The target is the bacterial addiction module antidote protein of the HigA family.

Target sequence: MDNLKFTPVHPGEILLEDFLEPMGISQEQLAQDIAVSARRIGEVIRGKRPIAADLSLRLSRYFGLSERFWLNLQARYDLEVEKDRLAERLESEVKVRSIGQMAPMPA

Starting nanobody, numbered sequentially along its chain: QLQLVESGGGLVQAGGSMRLSCAASGSTINKIVGWHRQAPGKQRELVAAIGKYVPIYDDSVKGRFTISRDNTKNTVYLQMNSLKVEDTAVYYCARITSPNLSGGAYWGQGTQVTVSS

A model of the two together, with the target as the first chain:
């Protein structure tokens, strides 16, 4: 079996199922506690809106996590979804630069 | 009602590895479960936690410890590699109940991990 493949999980679903529900925190209470609109929290949880940097900072402070925690989840999700969408087009539209033409990366 | 039982502790030499198990009974683990440890004379501290989707690690163990869950066995594991003497502690498994990940419920009895030099 190649790598284990998982359906991409939106960071909003992680927020809901790994944090809010187990801790008994409603979306309205979270929105109030971190000073954002309940609509914004709801859109993130439904997967309609990404977790941007400002929300990442607020959530990370609230849950006592690294400030990059939510941004890293969002970046991983975005890449996985986009690779699925672009698989054939990425190979057909984007050239691979020859290694012999690339300068070594700085240390 | 959820019950959590730790196992797998023991004596190990520094640099060695050990795997702890947190077996759940009474209900399924579908919540954040954390491993905590308490060394003699110190406060209990979070080591790692895992929800349905993501693991979280304390900086002191990142890269050396791996938390995982097996839903078919209703069990959470803590794989500990590159063990150091300062990892010596009683390790507890609990469901996380507070936003800062320090609060827990359904604490087990703990399992002793002793790392000798």
């Amino acid at each position: 079996m190649d790598n284990l493949k998982f359906t991409p999980v939106h960071p909003g679903e992680i927020l809901l199922e790994d944090f809010l529900e187990p801790m008994g925190i409603s979306q309205e209470q979270l929105a109030q506690d971190i000073a954002v609109s309940a609509r914004r929290i709801g859109e993130v949880i439904r997967g309609k809106r990404p977790i941007a940097a400002d929300l990442s900072l607020r959530l990370s402070r609230y849950f006592g996590l690294s400030e990059r925690f939510w941004l890293n989840l969002q970046a991983r999700y975005d890449l996985e979804v986009e690779k699925d969408r672009l698989a054939e087009r990425l190979e057909s539209e984007v050239k691979v630069r020859s290694i012999g033409q690339m300068a070594p990366m700085p240390a | 009602q959820l019950q959590l039982v730790e196992s797998g502790g023991g004596l190990v030499q520094a640099g060695g590895s050990m795997r702890l198990s947190c077996a759940a009974s009474g209900s399924t683990i579908n919540k954040i479960v954390g491993w905590h440890r308490q060394a003699p004379g110190k406060q209990r501290e979070l080591v790692a936690a895992i929800g349905k989707y993501v693991p979280i690690y304390d900086d002191s163990v990142k890269g050396r410890f791996t938390i995982s869950r097996d839903n078919t066995k209703n069990t959470v594991y803590l794989q500990m590699n590159s063990l150091k003497v300062e990892d010596t502690a009683v390790y507890y498994c609990a469901r996380i109940t507070s936003p800062n990940l320090s609060g827990g419920a359904y604490w087990g009895q703990g399992t002793q991990v002793t790392v000798s030099s």

All structures and binding effects here are computed rather than measured.

The first variant combines Y53H and I56P in the binder's CDR2. Y53 lies against target V9, E13, I14, E17 and D18, hydrogen bonding to E13 and, through backbone, to D18. I56 rests on target F19, L65 and F69. Is the effect on affinity enhancing, neutral or detrimental?

Prediction: Strongly detrimental, with no reliable pose. Proline may distort the backbone beside a hydrophobic patch, though neither substitution is tested alone.

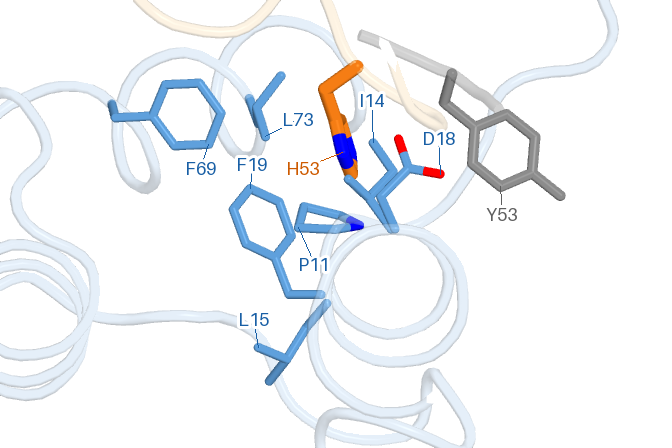
Y53H is overlaid on the earlier pose near target I14, D18 and F19, with the old side chain gray, the new one orange and target residues blue. Here and below, any dashes link polar atoms that lie close in one sampled model; the text goes by what most predictions agree on, which may be fewer bonds.

Y53I replaces the same tyrosine, while L101H changes a CDR3 leucine that grazes target M23, F63 and L65. Would they strengthen the binder's grip?

Prediction: No, they weaken it greatly, and no dependable complex emerges. Isoleucine lacks both a ring and a side-chain hydrogen-bonding group, which may matter beside the acidic target helix.

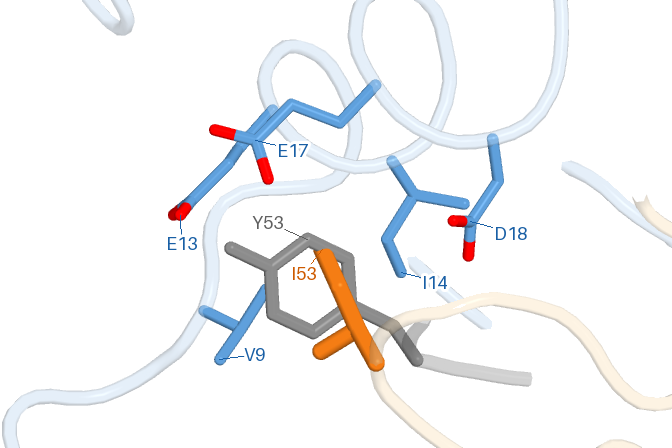
Y53I is shown with target V9, E13, I14, E17 and D18.

Binder K52 forms a salt bridge with target E17 and a backbone hydrogen bond to D18. Does K52R, together with I56R at the hydrophobic patch, make a weaker binder?

Prediction: Yes, far weaker, with its placement uncertain. K52R keeps its charge, so the likelier problem is burying R56 against target F19, L65 and F69.

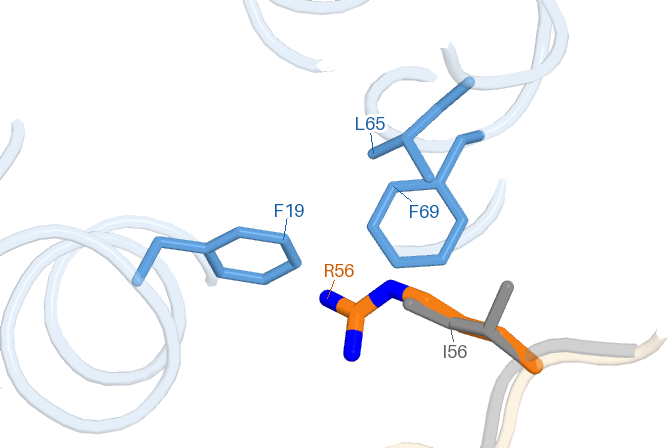
I56R is overlaid on the earlier pose beside target F19, L65 and F69.

Binder I32 in CDR1 leans on target D18, which G51 in CDR2 just brushes. Is the I32L and G51E variant worse at binding than the working design, still the starting sequence?

Prediction: Yes, much worse, without a trustworthy pose. Glutamate in place of glycine plausibly crowds and repels D18.

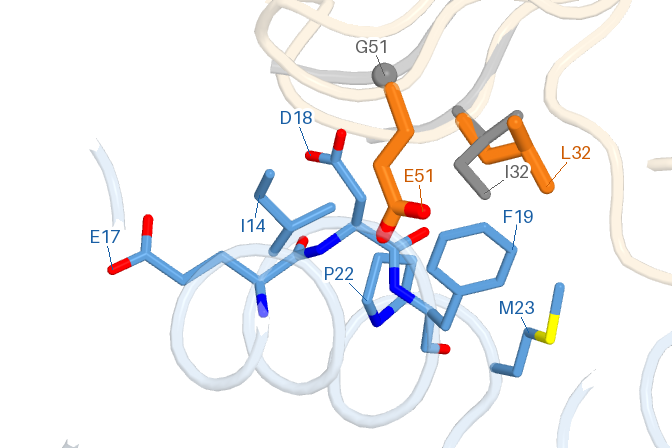
I32L and G51E are overlaid on the earlier pose near target E17, D18, P22 and M23.

I32L now comes with K31D, which replaces a CDR1 lysine resting on target P22. Which direction does binding move?

Prediction: Upward, and both substitutions enter the working design. D31 keeps the P22 contact, while L32 only skims target D18 and M23, so the contacts do not explain the gain. Leucine's acceptance here points to G51E as the previous variant's problem.

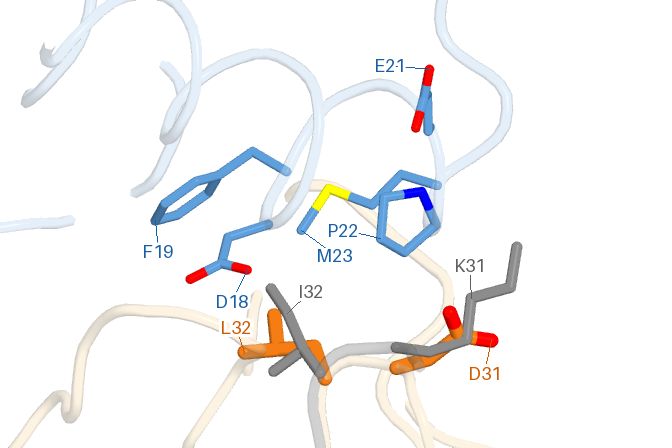
K31D and I32L are shown near target D18, P22 and M23.

L32K replaces that lightly engaged leucine, and V54F replaces a CDR2 valine that touches target I14 and makes a backbone hydrogen bond to D18. Is binding enhanced?

Prediction: No, diminished. K32 meets target P22 and forms a salt bridge with D18, while F54 reaches I14, L73 and R76. However, the pose shifts and position 54 loses its backbone bond. Binder Y53 also loses a hydrogen bond to E17, I56 leaves L65, and P99 leaves Y62. The new contacts apparently cannot repay these losses.

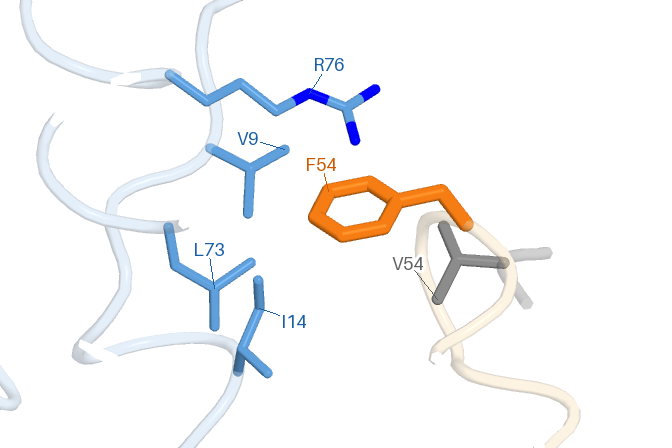
V54F is shown near target V9, I14, L73 and R76, with the old binder overlaid on the new pose.

Y53S removes the ring of a tyrosine that now hydrogen bonds to both target E13 and E17. P99A replaces a CDR3 proline nestled against target I25, Y62 and F63. Is this pair enhancing, neutral or detrimental?

Prediction: Severely detrimental, leaving no convincing pose. Shrinking both residues probably strips packing from separate parts of the interface.

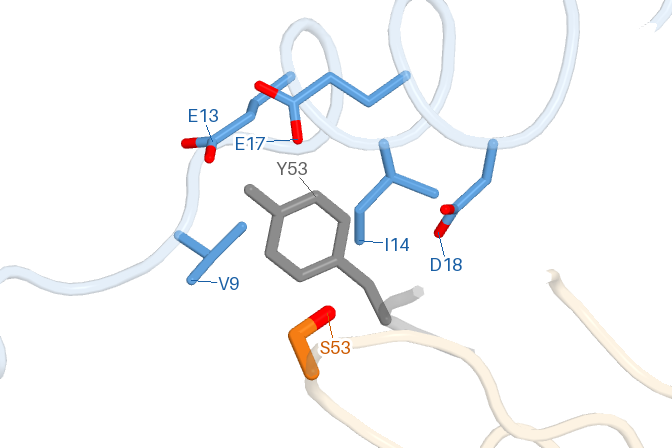
Y53S is shown with target V9, E13, I14, E17 and D18.

G51N adds a side chain beside target D18, and T97S trims a CDR3 threonine in faint contact with target M23. Would they tighten the grip?

Prediction: No, they loosen it sharply, and the complex is unresolved. Together with G51E, this suggests that position 51 has little room for a side chain.

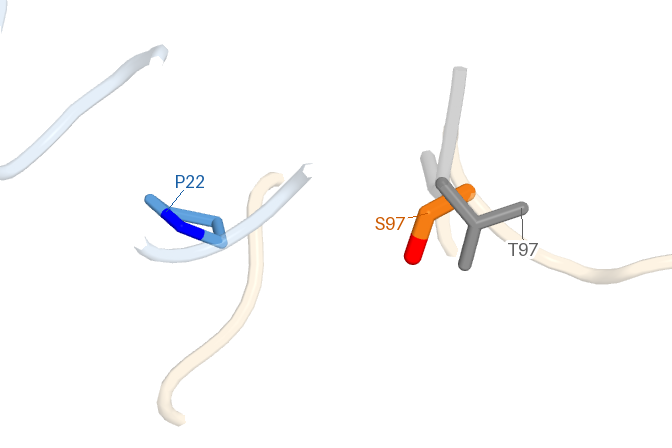
T97S is overlaid on the earlier pose near target P22.

I56V alone shortens the side chain that covers target F19, L65 and F69. Does it make a weaker binder?

Prediction: Not weaker, just about equivalent, and the working design keeps I56. V56 loses F19 but holds L65 and F69, which seems enough for a small branched hydrophobic residue.

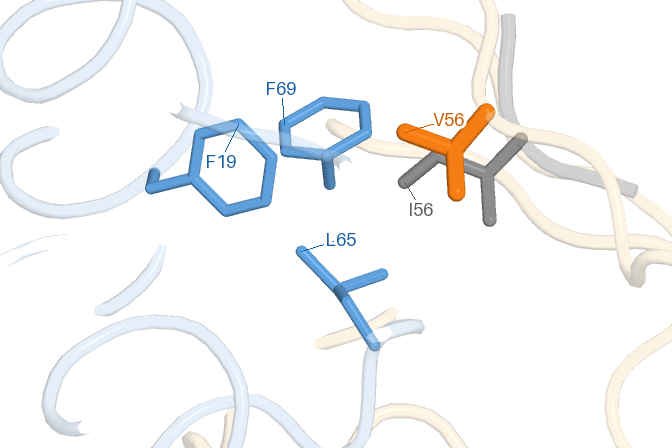
I56V is shown beside target F19, L65 and F69.

D31K restores lysine next to target P22, while Y53R replaces the tyrosine bonded to target E13, E17 and D18. Is this variant worse than the working design?

Prediction: Yes, far worse, with no reliable placement. The starting design docks with K31, so arginine is the stronger suspect. Despite its complementary charge, it may fit poorly where a ring sits.

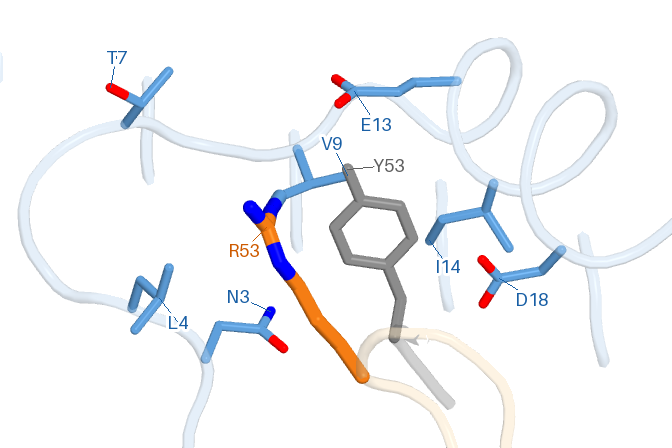
Y53R is shown near target V9, E13, I14 and D18.

T28I changes a CDR1 threonine that has no consistent contact with the target. Which way does binding move?

Prediction: Sharply upward, and T28I joins the working design. I28 makes no lasting contact either, so the interface offers no explanation. An effect on the loop's shape is one possibility.

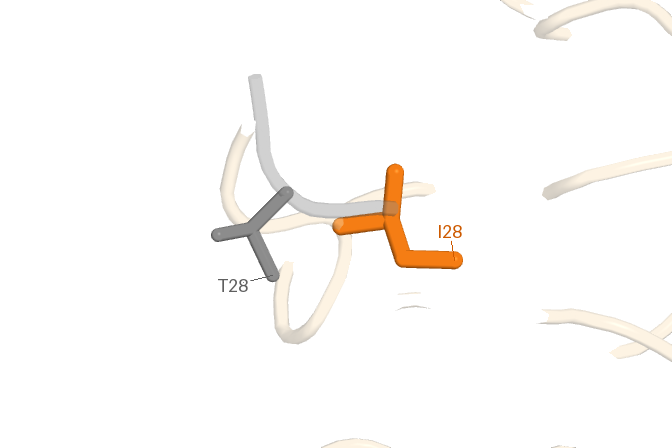
T28I is shown with no target residue near enough to draw.

Binder L32 now sits against target P22, and T97 lightly touches P22 and M23. Is binding enhanced by L32I with T97V?

Prediction: No, diminished. I32 only grazes target D18, P22 and M23, while V97 keeps threonine's light contacts. Looser packing on P22 or the missing hydroxyl could be responsible.

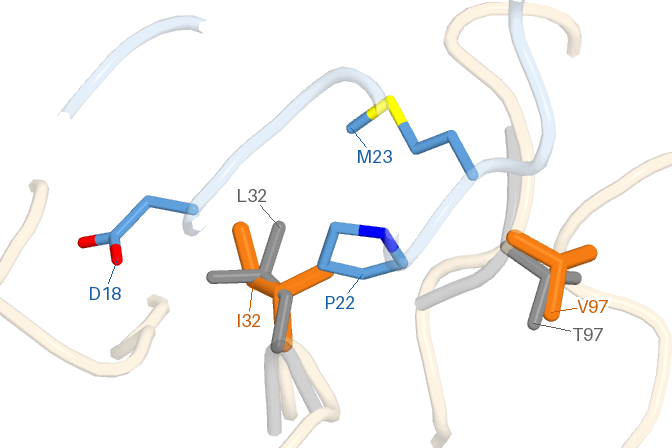
L32I and T97V are shown with target D18, P22 and M23.

K52R alters the lysine paired with target E17, and P99F enlarges the residue seated on target I25, Y62 and F63. Is the effect enhancing, neutral or detrimental?

Prediction: Highly detrimental, and no credible pose remains. Phenylalanine may overfill proline's site or reshape CDR3, though arginine could also disturb the salt bridge.

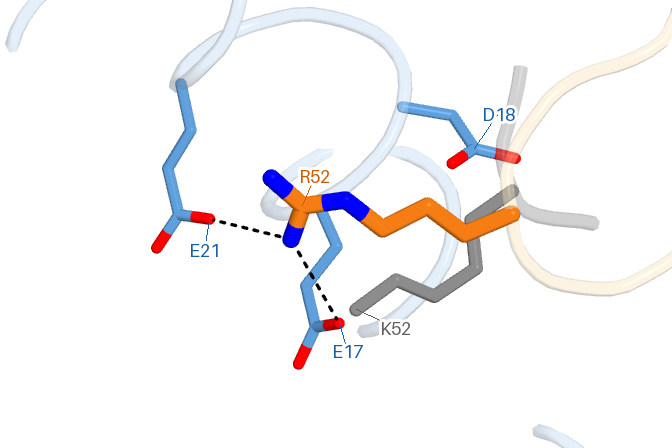
K52R is shown near target E17, D18 and E21.

V54K introduces a charge where valine meets target I14, and I56L moves the branch point of the side chain on target F19, L65 and F69. Would they strengthen the grip?

Prediction: No, they weaken it drastically, leaving the binding mode unclear. Lysine probably suits the nonpolar contact poorly, and leucine's shape may add to the cost.

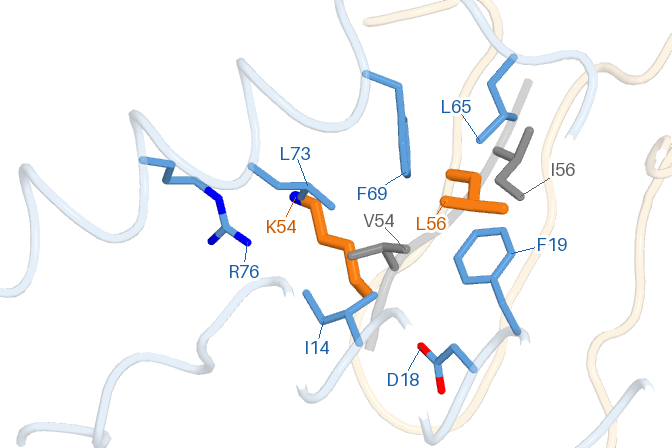
V54K and I56L are shown near target I14, D18, F19, L65 and F69.

K52Y and I56F put aromatic rings at the salt bridge to target E17 and at the patch around target F69, respectively. Is the result a weaker binder?

Prediction: Yes, a much weaker one, with no settled pose. Tyrosine cannot supply lysine's charge, and phenylalanine may be too bulky for the patch.

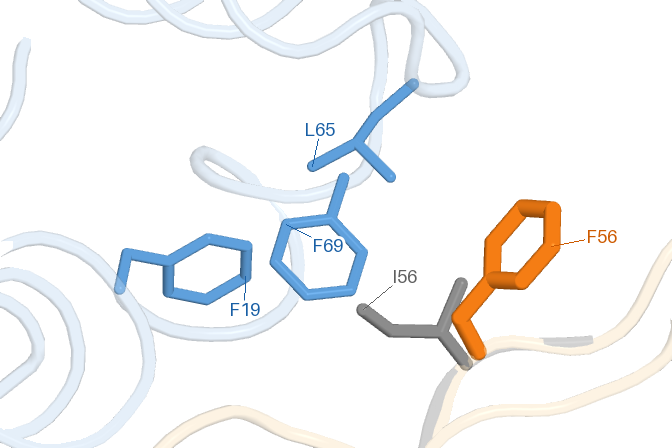
I56F is overlaid on the earlier pose beside target F19, L65 and F69.

Y53H replaces the tyrosine spanning target V9, E13, I14, E17 and D18, this time with G103A at a CDR3 position that lacks stable target contact. Is this variant worse than the working design?

Prediction: No, it is better, and both substitutions are kept. H53 gives up E13 but retains packing on V9, I14 and D18, the hydrogen bond to E17 and the backbone bond to D18. Binder K52 gains packing against E17, while A103 stays unengaged. Histidine may serve as a more compact polar ring, though the credit cannot be divided. The result also implicates I56P in the first variant.

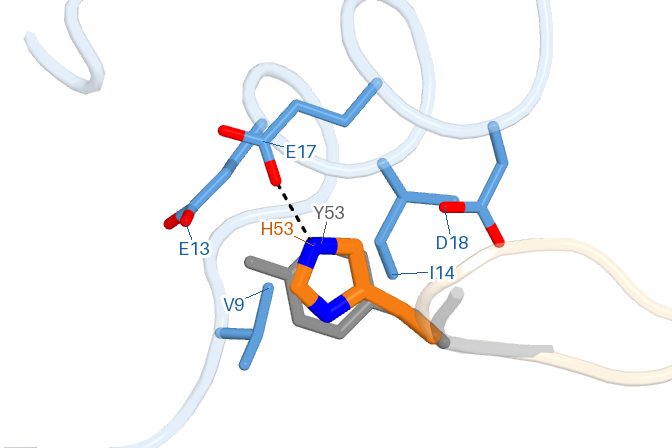
Y53H is shown with target V9, E13, I14, E17 and D18.

The best design carries T28I, K31D, I32L, Y53H and G103A, and is predicted to bind far better than the start, with a confidently modelled interface.

Final sequence: QLQLVESGGGLVQAGGSMRLSCAASGSIINDLVGWHRQAPGKQRELVAAIGKHVPIYDDSVKGRFTISRDNTKNTVYLQMNSLKVEDTAVYYCARITSPNLSAGAYWGQGTQVTVSS

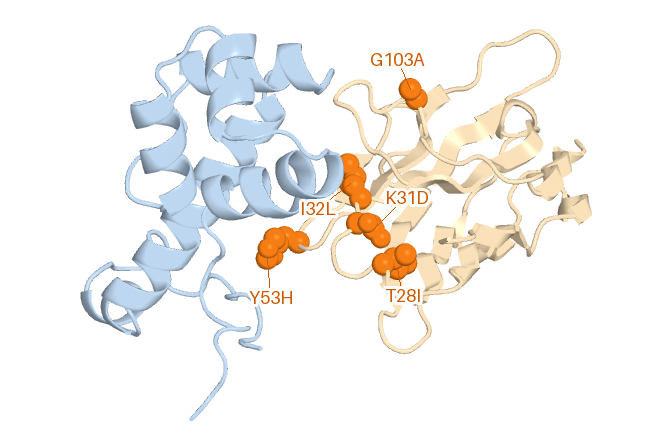
The final complex shows the target in pale blue and the binder in pale orange, with side chains that differ from the start as orange spheres.

Against this target, the predictions favor a CDR2 fitted closely to the acidic helix. That means lysine at binder position 52 for target E17, a polar ring such as histidine or tyrosine at 53, and valine at 54 against target I14, each with a backbone hydrogen bond to D18. The hydrophobic surface takes compact side chains: isoleucine or valine at binder 56 on target L65 and F69, proline at 99 on M23, I25, Y62 and F63, and leucine at 101 on L65. In CDR1, the predictions favor I28, despite its lack of contact, and D31 with L32 near target P22.

They disfavor replacing binder G51 with larger residues, losing the ring at 53, adding bulk or charge at 54 or 56, putting proline at 56, and exchanging K52 or P99. These cautions all come from paired substitutions, so each is an inference.